# Side-chain changes in a minibinder for a HotDog domain protein

The target was an acyl-CoA thioesterase-like N-terminal HotDog domain-containing protein from Alphaproteobacteria.

Target sequence: MSDDLLPTRGEQVQAFLGRTPFAQEIGMRCEVMGDEMTAIMPFQQKLIGNFTIQALHGGAIAAFLELTAMAQVYLVTEHLERPPRPINITIDYLRQGHAKDTFARATITKMGRRMCSVRAEAWQDERSKPVTSLLAHFKVSGD

Starting binder sequence: VETEFAEIPPSVDDDGIPRVTVEFNQEVMDKVDGMVFVFADYYEDSDGDEYVDVDELIYVDEDGNMYVVPVGEVLKVR

Predicted structure:
């Protein structure tokens, strides 16, 4: 993986995924490039929630976005000892997810001393047409 | 609706976008050493009514063990 870097932050993201069996269950990967990352949930048949139309389970996509948001906090935070703890999470279901790979990105919309707000979006074909979006507010440790 | 880990208020969506909001119980979350994930889906039934189904929360402890926390709350969108 990336060559320019802050191994502790990129390593934090990879360690987070490695300690998280649910991320492993959905096959989640993160490609870290500096202070940005793109998360990938490769298609697996077990992720289908509606077999008639071959639509991904919205819960898998929502969990993927929550994981993406948490990973983004790890990427931008030094010395994060505890996982970010959610205060609230809002999920919007915008479009059907189809039987193909899903990608996500998250953006820190506000970083406070003890709290941060993260917006994440998942897409399959075009980033401008997300299938699901998430807004999360987390408690984070320290200042 | 309230559960052990969270409250899920009724979703109101002026734009017709299906939405779920989960408000986590901070006393509980301060005590857990792991992570909690929301497993919620959207679907339409045969009559055309739309729902958000919060099937479960998934708790992952600090050792990596996974526990299903059943919620089973179905929220009608329309």
């Amino acid at each position: 993986m990336s060559d320019d870097l802050l191994p502790t932050r990129g390593e934090q993201v990879q360690a987070f995924l490695g300690r998280t069996p649910f991320a492993q269950e959905i096959g989640m990967r993160c490609e870290v490039m500096g202070d940005e990352m793109t998360a990938i949930m490769p298609f697996q048949q077990k992720l289908i929630g509606n077999f008639t139309i071959q639509a991904l389970h919205g819960g898998a996509i929502a969990a993927f976005l929550e994981l993406t948001a948490m990973a983004q906090v790890y990427l931008v935070t030094e010395h994060l000892e505890r996982p970010p703890r959610p205060i609230n999470i809002t999920i919007d279901y915008l479009r059907q997810g189809h039987a193909k790979d899903t990608f996500a990105r998250a953006t820190i919309t506000k970083m406070g001393r003890r709290m941060c707000s993260v917006r994440a979006e998942a897409w399959q074909d075009e980033r401008s047409k997300p299938v699901t979006s998430l807004l999360a507010h987390f408690k984070v440790s320290g200042d | 609706v309230e559960t052990e880990f969270a409250e899920i208020p009724p979703s109101v969506d002026d734009d017709g976008i299906p939405r779920v909001t989960v408000e986590f119980n901070q006393e509980v979350m301060d005590k857990v050493d792991g992570m909690v994930f929301v497993f919620a889906d959207y679907y339409e039934d045969s009559d055309g009514d739309e729902y958000v189904d919060v099937d479960e929360l998934i708790y992952v402890d600090e050792d990596g063990n996974m526990y299903v926390v059943p919620v089973g709350e179905v929220l009608k969108v329309r």

All structures and binding effects described here were predicted by computation, and none was measured.

## 1. Arginine 19 to glutamate

Changing binder arginine 19 to glutamate made predicted affinity much lower. In strand 2, the arginine had rested against target Thr90 and formed a salt bridge with Asp92. The new complex could not be modelled reliably, but repulsion between glutamate and Asp92 was a plausible cause.

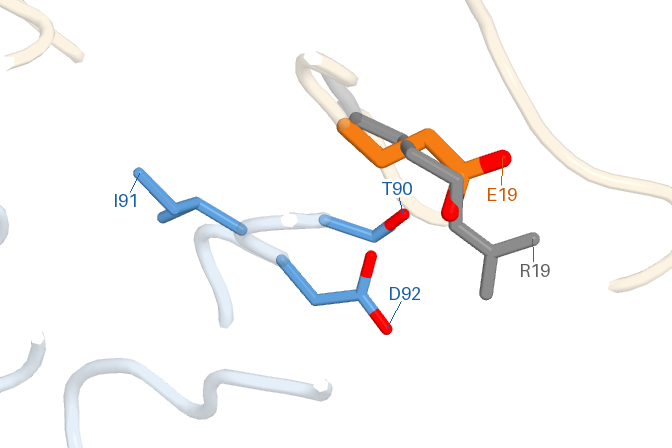
Arginine 19 (gray) to glutamate (orange), with target Thr90, Ile91 and Asp92 in blue. Each close-up shows one of several predicted models, with close polar atoms joined by dashes; the text counts only contacts that most of the models share.

## 2. Valine 68 to phenylalanine

Valine 68 to phenylalanine, in binder strand 5, was predicted to be harmless. Neither side chain made lasting contact with the target, so the aromatic ring added nothing to the interface. Valine was kept.

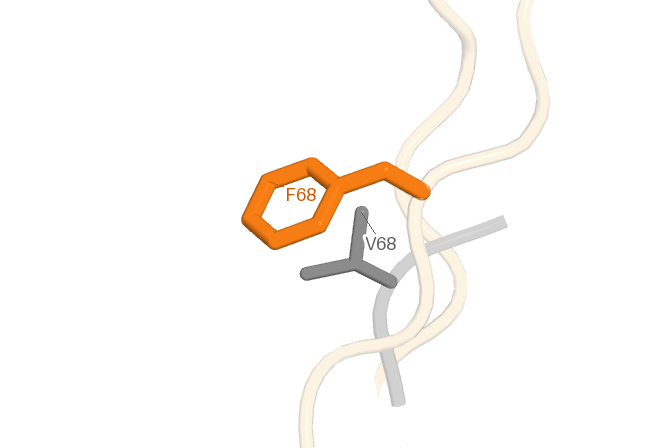
Valine 68 to phenylalanine, with no target residue near enough to draw.

## 3. Arginine 19 to lysine

With binder arginine 19 changed to lysine, predicted affinity was about the same. Lysine still touched target Asp92 but lost the salt bridge and the Thr90 contact. A positive charge nearby therefore seemed sufficient, even without that exact pairing. The parent sequence kept arginine.

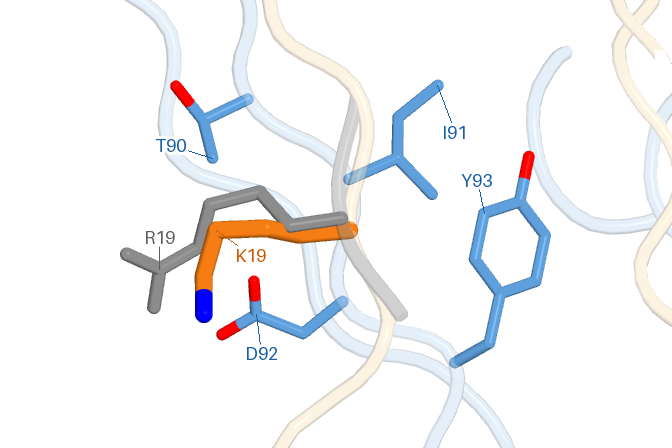
Arginine 19 to lysine, beside target Thr90, Ile91, Asp92 and Tyr93.

## 4. Glutamate 56 to serine

Changing glutamate 56 to serine, in binder strand 4, gave higher predicted affinity. Neither residue engaged the target consistently, and binder Pro18 lost its packing against target Tyr93, so the contacts did not explain the gain. This design became the parent sequence.

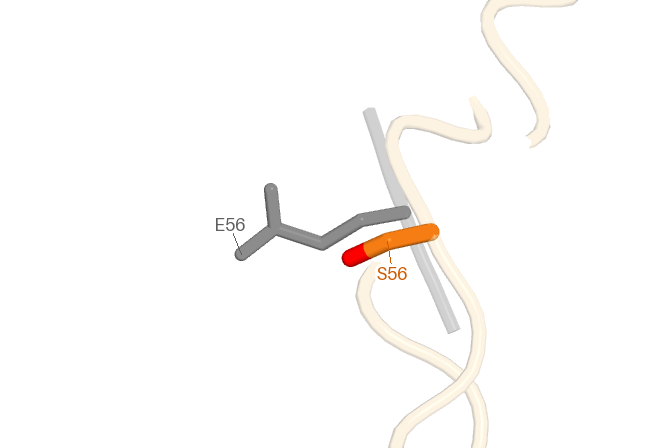
Glutamate 56 to serine, with no target residue within drawing range.

## 5. Alanine 40 to glycine

Alanine 40 to glycine, in binder strand 3, was predicted to be harmful. The backbone hydrogen bond to target Gly59 survived, but the one to Tyr93 disappeared, as did the contact between neighbouring binder Phe39 and target Phe22. Glycine's flexibility may have loosened the strand.

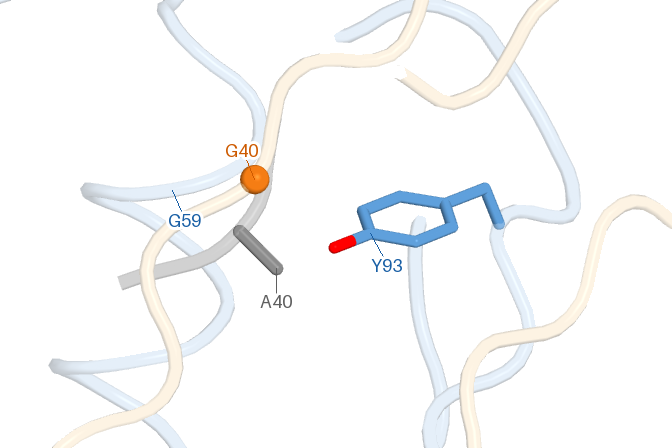
Alanine 40 to glycine, near target Gly59 and Tyr93.

## 6. Tyrosine 42 to phenylalanine

Predicted affinity was lower after tyrosine 42 to phenylalanine, in binder strand 3. Both rings lay against target Tyr93, although binder Val20 lost contact with target Ile91. The hydroxyl appeared to matter, but no hydrogen bond to the target accounted for it.

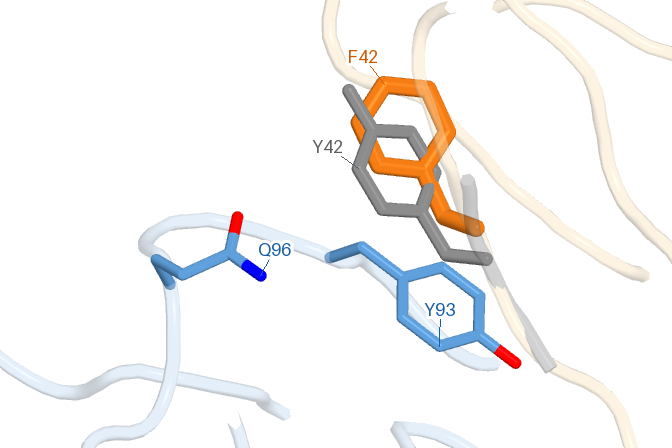
Tyrosine 42 to phenylalanine, with target Tyr93 and Gln96.

## 7. Methionine 35 to glutamate

Changing methionine 35 to glutamate, also in binder strand 3, lowered predicted affinity. Methionine had nestled among target Phe16, Thr20, Met70 and Pro83. Glutamate kept these contacts except Thr20 and gained a salt bridge to the target's own Arg19. Placing a charge in such nonpolar surroundings probably cost more than the bridge returned.

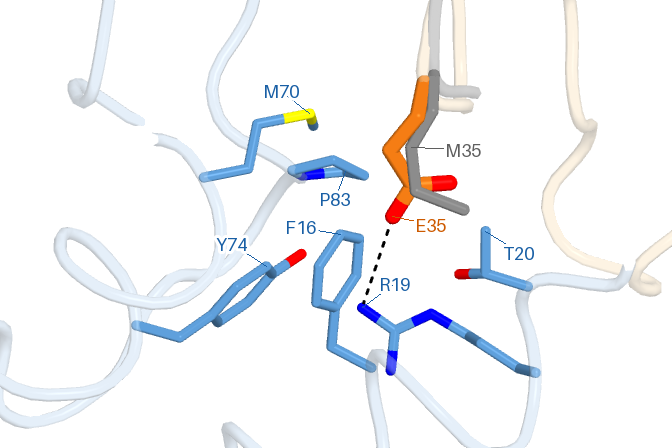
Methionine 35 to glutamate, among target Phe16, Arg19, Thr20, Met70, Tyr74 and Pro83.

## 8. Phenylalanine 37 to lysine

Phenylalanine 37 to lysine, in binder strand 3, was predicted to be very harmful. The ring had touched target Thr20, Phe22, Glu66 and Leu67, whereas lysine reached only Phe22 and Ala63 and formed no salt bridge with Glu66. A slender, charged chain seemed a poor filler for this largely hydrophobic site.

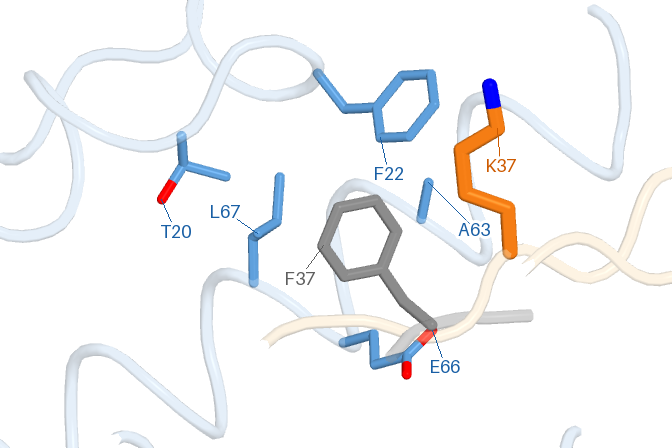
Phenylalanine 37 to lysine, with target Thr20, Phe22, Ala63, Glu66 and Leu67.

## 9. Glutamate 23 to alanine

Changing glutamate 23 to alanine, in binder strand 2, resulted in lower predicted affinity. Both residues only grazed target Ile87 and Asn88, but nearby binder Thr21 lost its hydrogen bond to target Thr90. Glutamate had hydrogen-bonded to Asn88 in the starting model, so it may have helped align the strand, though the evidence was indirect.

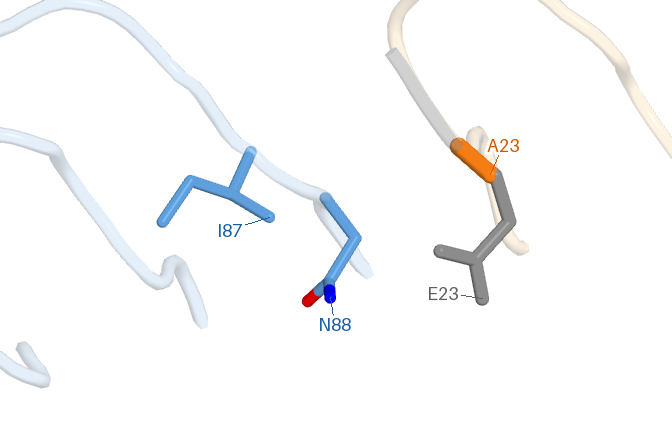
Glutamate 23 to alanine, beside target Ile87 and Asn88.

## 10. Aspartate 33 to asparagine

The binder loop change aspartate 33 to asparagine was predicted to be harmless. A salt bridge with target Arg82 gave way to a glancing contact, suggesting that this charge pair contributed little. The parent sequence retained aspartate.

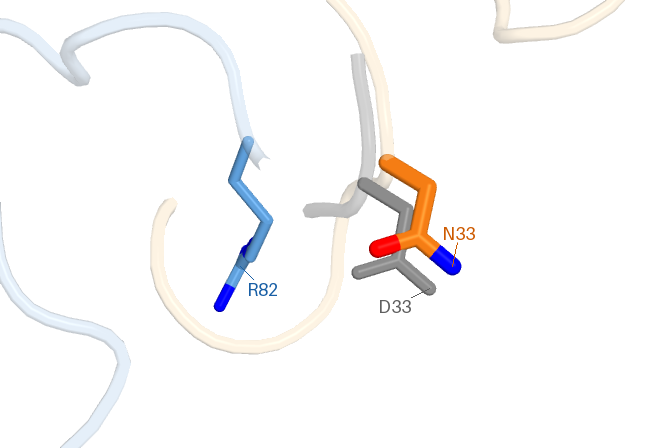
Aspartate 33 to asparagine, next to target Arg82.

## 11. Alanine 40 to tyrosine

Binder alanine 40 to tyrosine left predicted affinity far lower. Tyrosine kept the backbone hydrogen bond to target Gly59 and pressed against Ala62, Ile91 and Tyr93, but the backbone bond to Tyr93 was lost. Despite its added contacts, the ring probably crowded a space better suited to a methyl group.

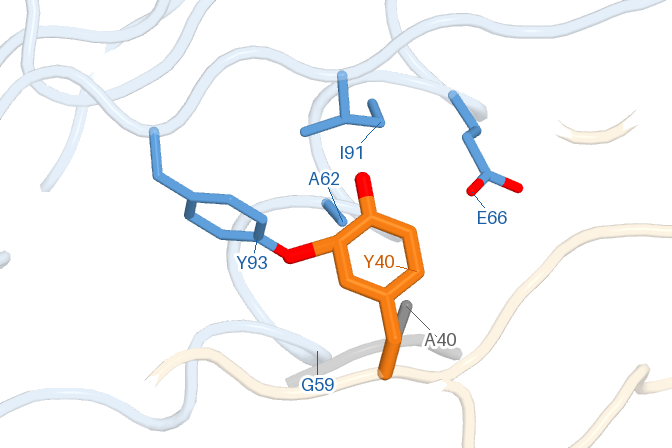
Alanine 40 to tyrosine, with target Gly59, Ala62, Glu66, Ile91 and Tyr93.

## 12. Arginine 19 to proline

Changing binder arginine 19 to proline was predicted to be severely harmful. No dependable bound structure emerged to compare with arginine's contacts at target Thr90 and Asp92. Proline removed the positive charge and probably also distorted strand 2, where the flanking binder residues Pro18 and Val20 had made backbone hydrogen bonds to the target.

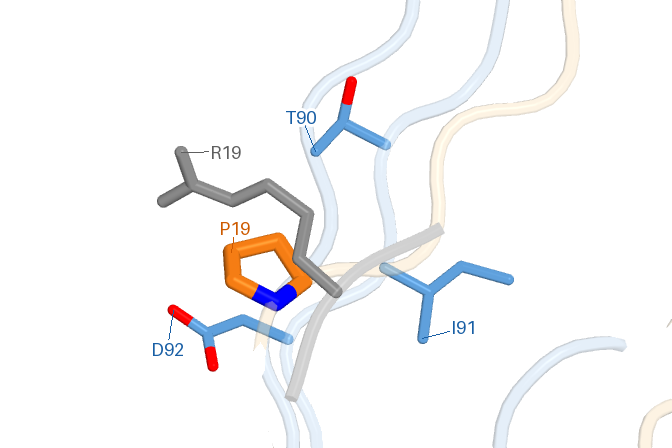
Arginine 19 to proline, near target Thr90, Ile91 and Asp92.

## 13. Phenylalanine 37 to arginine

Predicted affinity was lower with binder phenylalanine 37 changed to arginine. Only the contact with target Phe22 remained, while those with Thr20, Glu66 and Leu67 were lost. Binder Met35 also traded target Phe16 for Phe22 and Ala63. Like lysine, arginine formed no salt bridge with Glu66 and apparently could not replace the ring's hydrophobic packing.

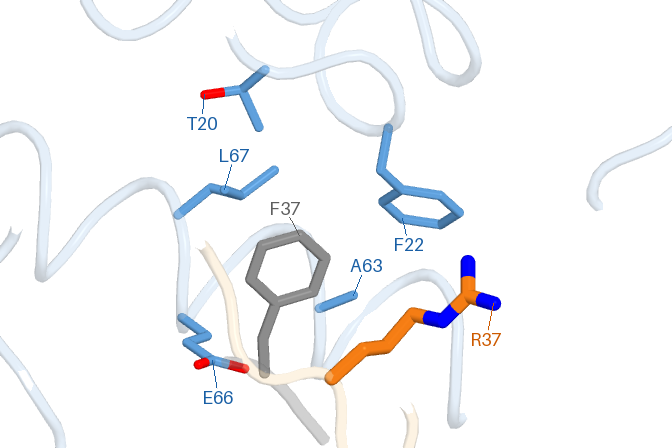
Phenylalanine 37 to arginine, with target Thr20, Phe22, Ala63, Glu66 and Leu67.

## 14. Valine 38 to histidine

Valine 38 to histidine, in binder strand 3, produced much lower predicted affinity. The backbone hydrogen bond to target Glu66 persisted, and histidine added contacts with Ile89 and Ile91. However, binder Gln26 and Asp30 lost hydrogen bonds to target Lys139 and Arg82, respectively. A larger, polar ring wedged against isoleucines may have disturbed the overall fit.

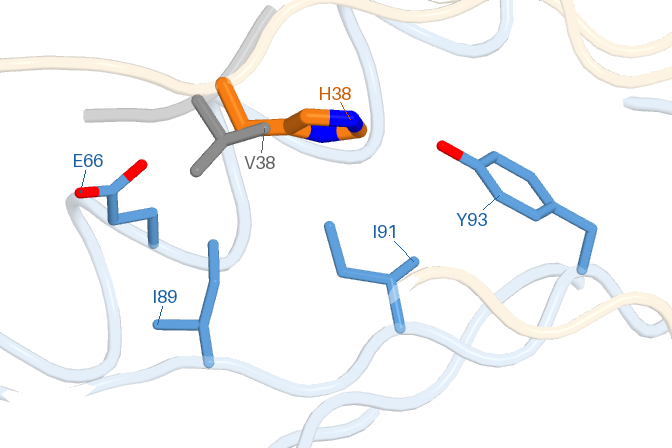
Valine 38 to histidine, with target Glu66, Ile89, Ile91 and Tyr93.

## 15. Lysine 31 to glutamine

Changing lysine 31 to glutamine, in binder helix 1, left predicted affinity essentially unchanged. Lysine had only brushed target Arg82, and glutamine made no persistent contact, so there seemed little to gain or lose. The change was not carried forward.

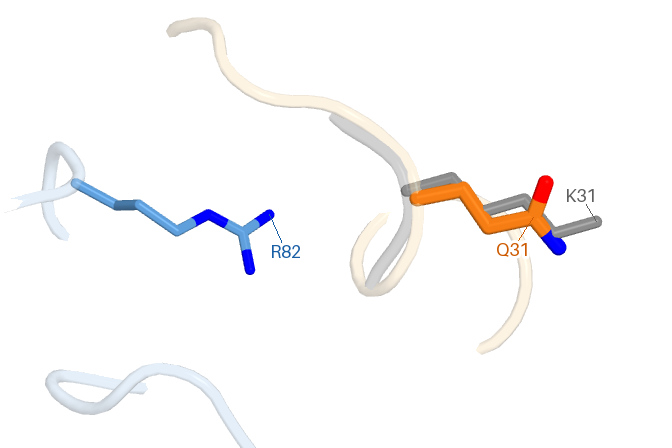
Lysine 31 to glutamine, near target Arg82.

## 16. Phenylalanine 37 to histidine

Binder phenylalanine 37 to histidine was predicted to be harmful. Histidine lost target Thr20 but kept Phe22, Glu66 and Leu67, and it added a hydrogen bond to Glu66. Together with lysine and arginine, this suggested that the site valued a large nonpolar ring above a polar partner for Glu66.

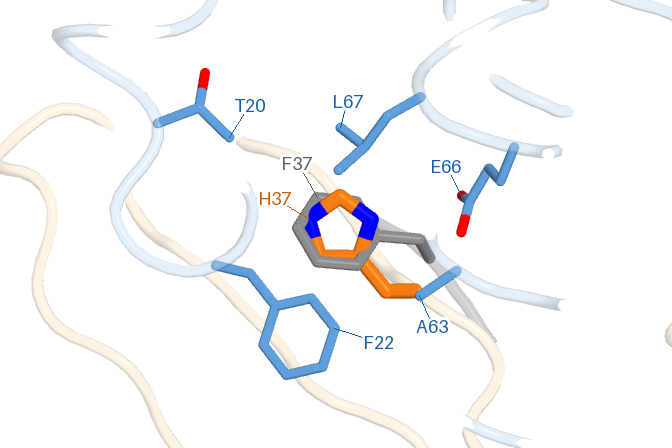
Phenylalanine 37 to histidine, with target Thr20, Phe22, Ala63, Glu66 and Leu67.

## 17. Phenylalanine 39 to tryptophan

Phenylalanine 39 to tryptophan, in binder strand 3, was predicted to be helpful. Phenylalanine had lain against target Phe22, His57 and Gly59. Tryptophan exchanged Phe22 for Ala60 and added a hydrogen bond to His57, while binder Val60 picked up contact with target Phe22. The broader ring and its NH group probably suited this partly polar surface, even though binder Asp30 and Val32 lost backbone hydrogen bonds to target Arg82. This design, which also carried Ser56, became the parent sequence.

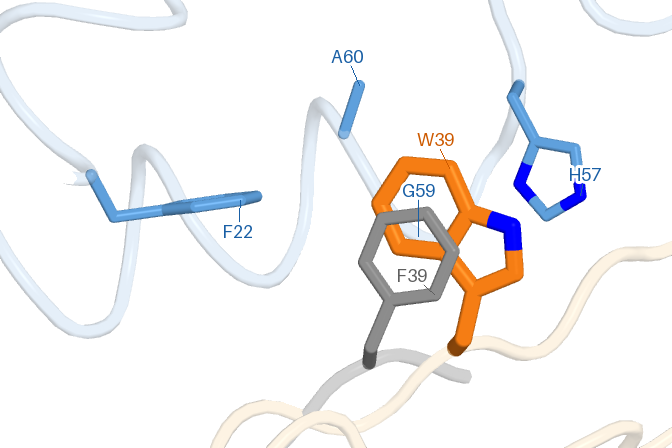
Phenylalanine 39 to tryptophan, with target Phe22, His57, Gly59 and Ala60.

## 18. Aspartate 41 to serine

Changing aspartate 41 to serine, in binder strand 3, sharply lowered predicted affinity. Aspartate had sat against target His57 and hydrogen-bonded to the backbone of Gly58, whereas serine only skimmed them. Carboxylates are good partners for backbone NH groups at the start of a helix, where Gly58 lay, and the shorter, neutral serine probably could not take that role.

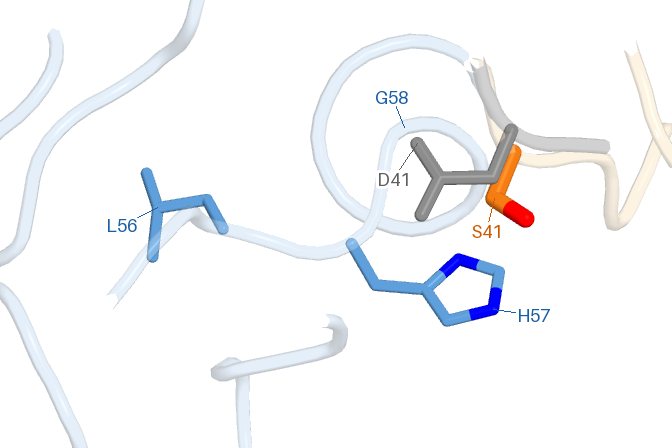
Aspartate 41 to serine, beside target Leu56, His57 and Gly58.

## 19. Alanine 40 to serine

With binder alanine 40 changed to serine, predicted affinity was lower. Serine kept the backbone hydrogen bond to target Gly59 and gained backbone and side-chain bonds to Tyr93, but binder Pro18 and Val20 no longer packed against that tyrosine. Taken with glycine and tyrosine, the result suggested a preference for a small, nonpolar side chain.

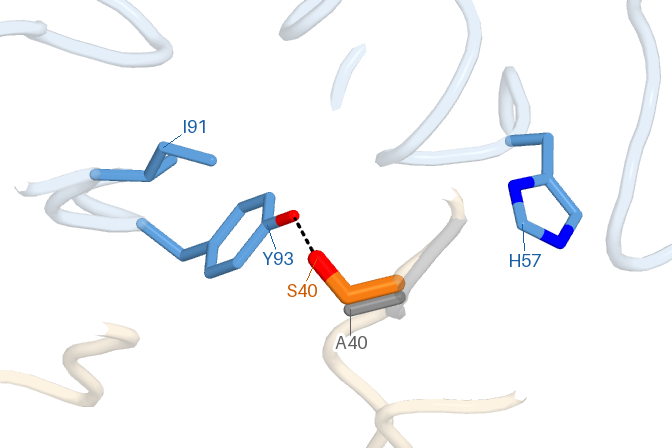
Alanine 40 to serine, with target His57, Ile91 and Tyr93.

## What the predictions favored

The best design was design 17, which combined glutamate 56 to serine with phenylalanine 39 to tryptophan. Its predicted affinity was much higher than that of the starting binder, and its interface was modelled with confidence.

Final binder sequence: VETEFAEIPPSVDDDGIPRVTVEFNQEVMDKVDGMVFVWADYYEDSDGDEYVDVDSLIYVDEDGNMYVVPVGEVLKVR

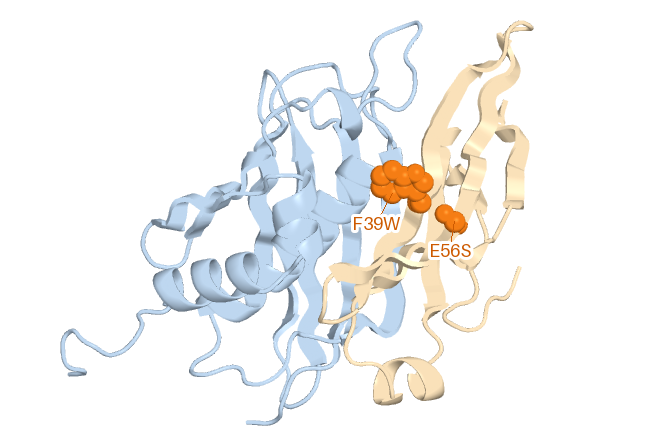
The final complex, with the target in pale blue, the binder in pale orange and the side chains that differ from the start as orange spheres.

Binder strands 2 and 3 carried most of the modelled interface. In strand 2, Pro18, Val20, Val22 and Phe24 formed backbone hydrogen bonds with target Tyr93, Ile91, Ile89 and Ile87, respectively. The predictions favored arginine or lysine at binder position 19, facing target Asp92, and glutamate over alanine at 23, by target Asn88. Binder Gln26 and Asp30 also bonded to target Lys139, but these positions were not varied.

In strand 3, the predictions favored hydrophobic side chains at 35 and 37: methionine against target Phe16 and Met70, and phenylalanine against target Phe22 and Leu67. Small nonpolar residues fared best at 38 (valine) and 40 (alanine). Tryptophan at 39 and aspartate at 41 supplied hydrogen bonds to target His57 and Gly58, and tyrosine was preferred to phenylalanine at 42. Serine at 56 was favored for reasons the contacts did not reveal, while the changes at 31, 33 and 68 made little difference.

The predictions argued against glutamate or proline at binder position 19, charged or polar replacements at 35 and 37, bulky rings at 38 and 40, glycine or serine at 40, and serine at 41. New hydrogen bonds or salt bridges did not rescue a polar side chain placed where this target appeared to want a nonpolar one.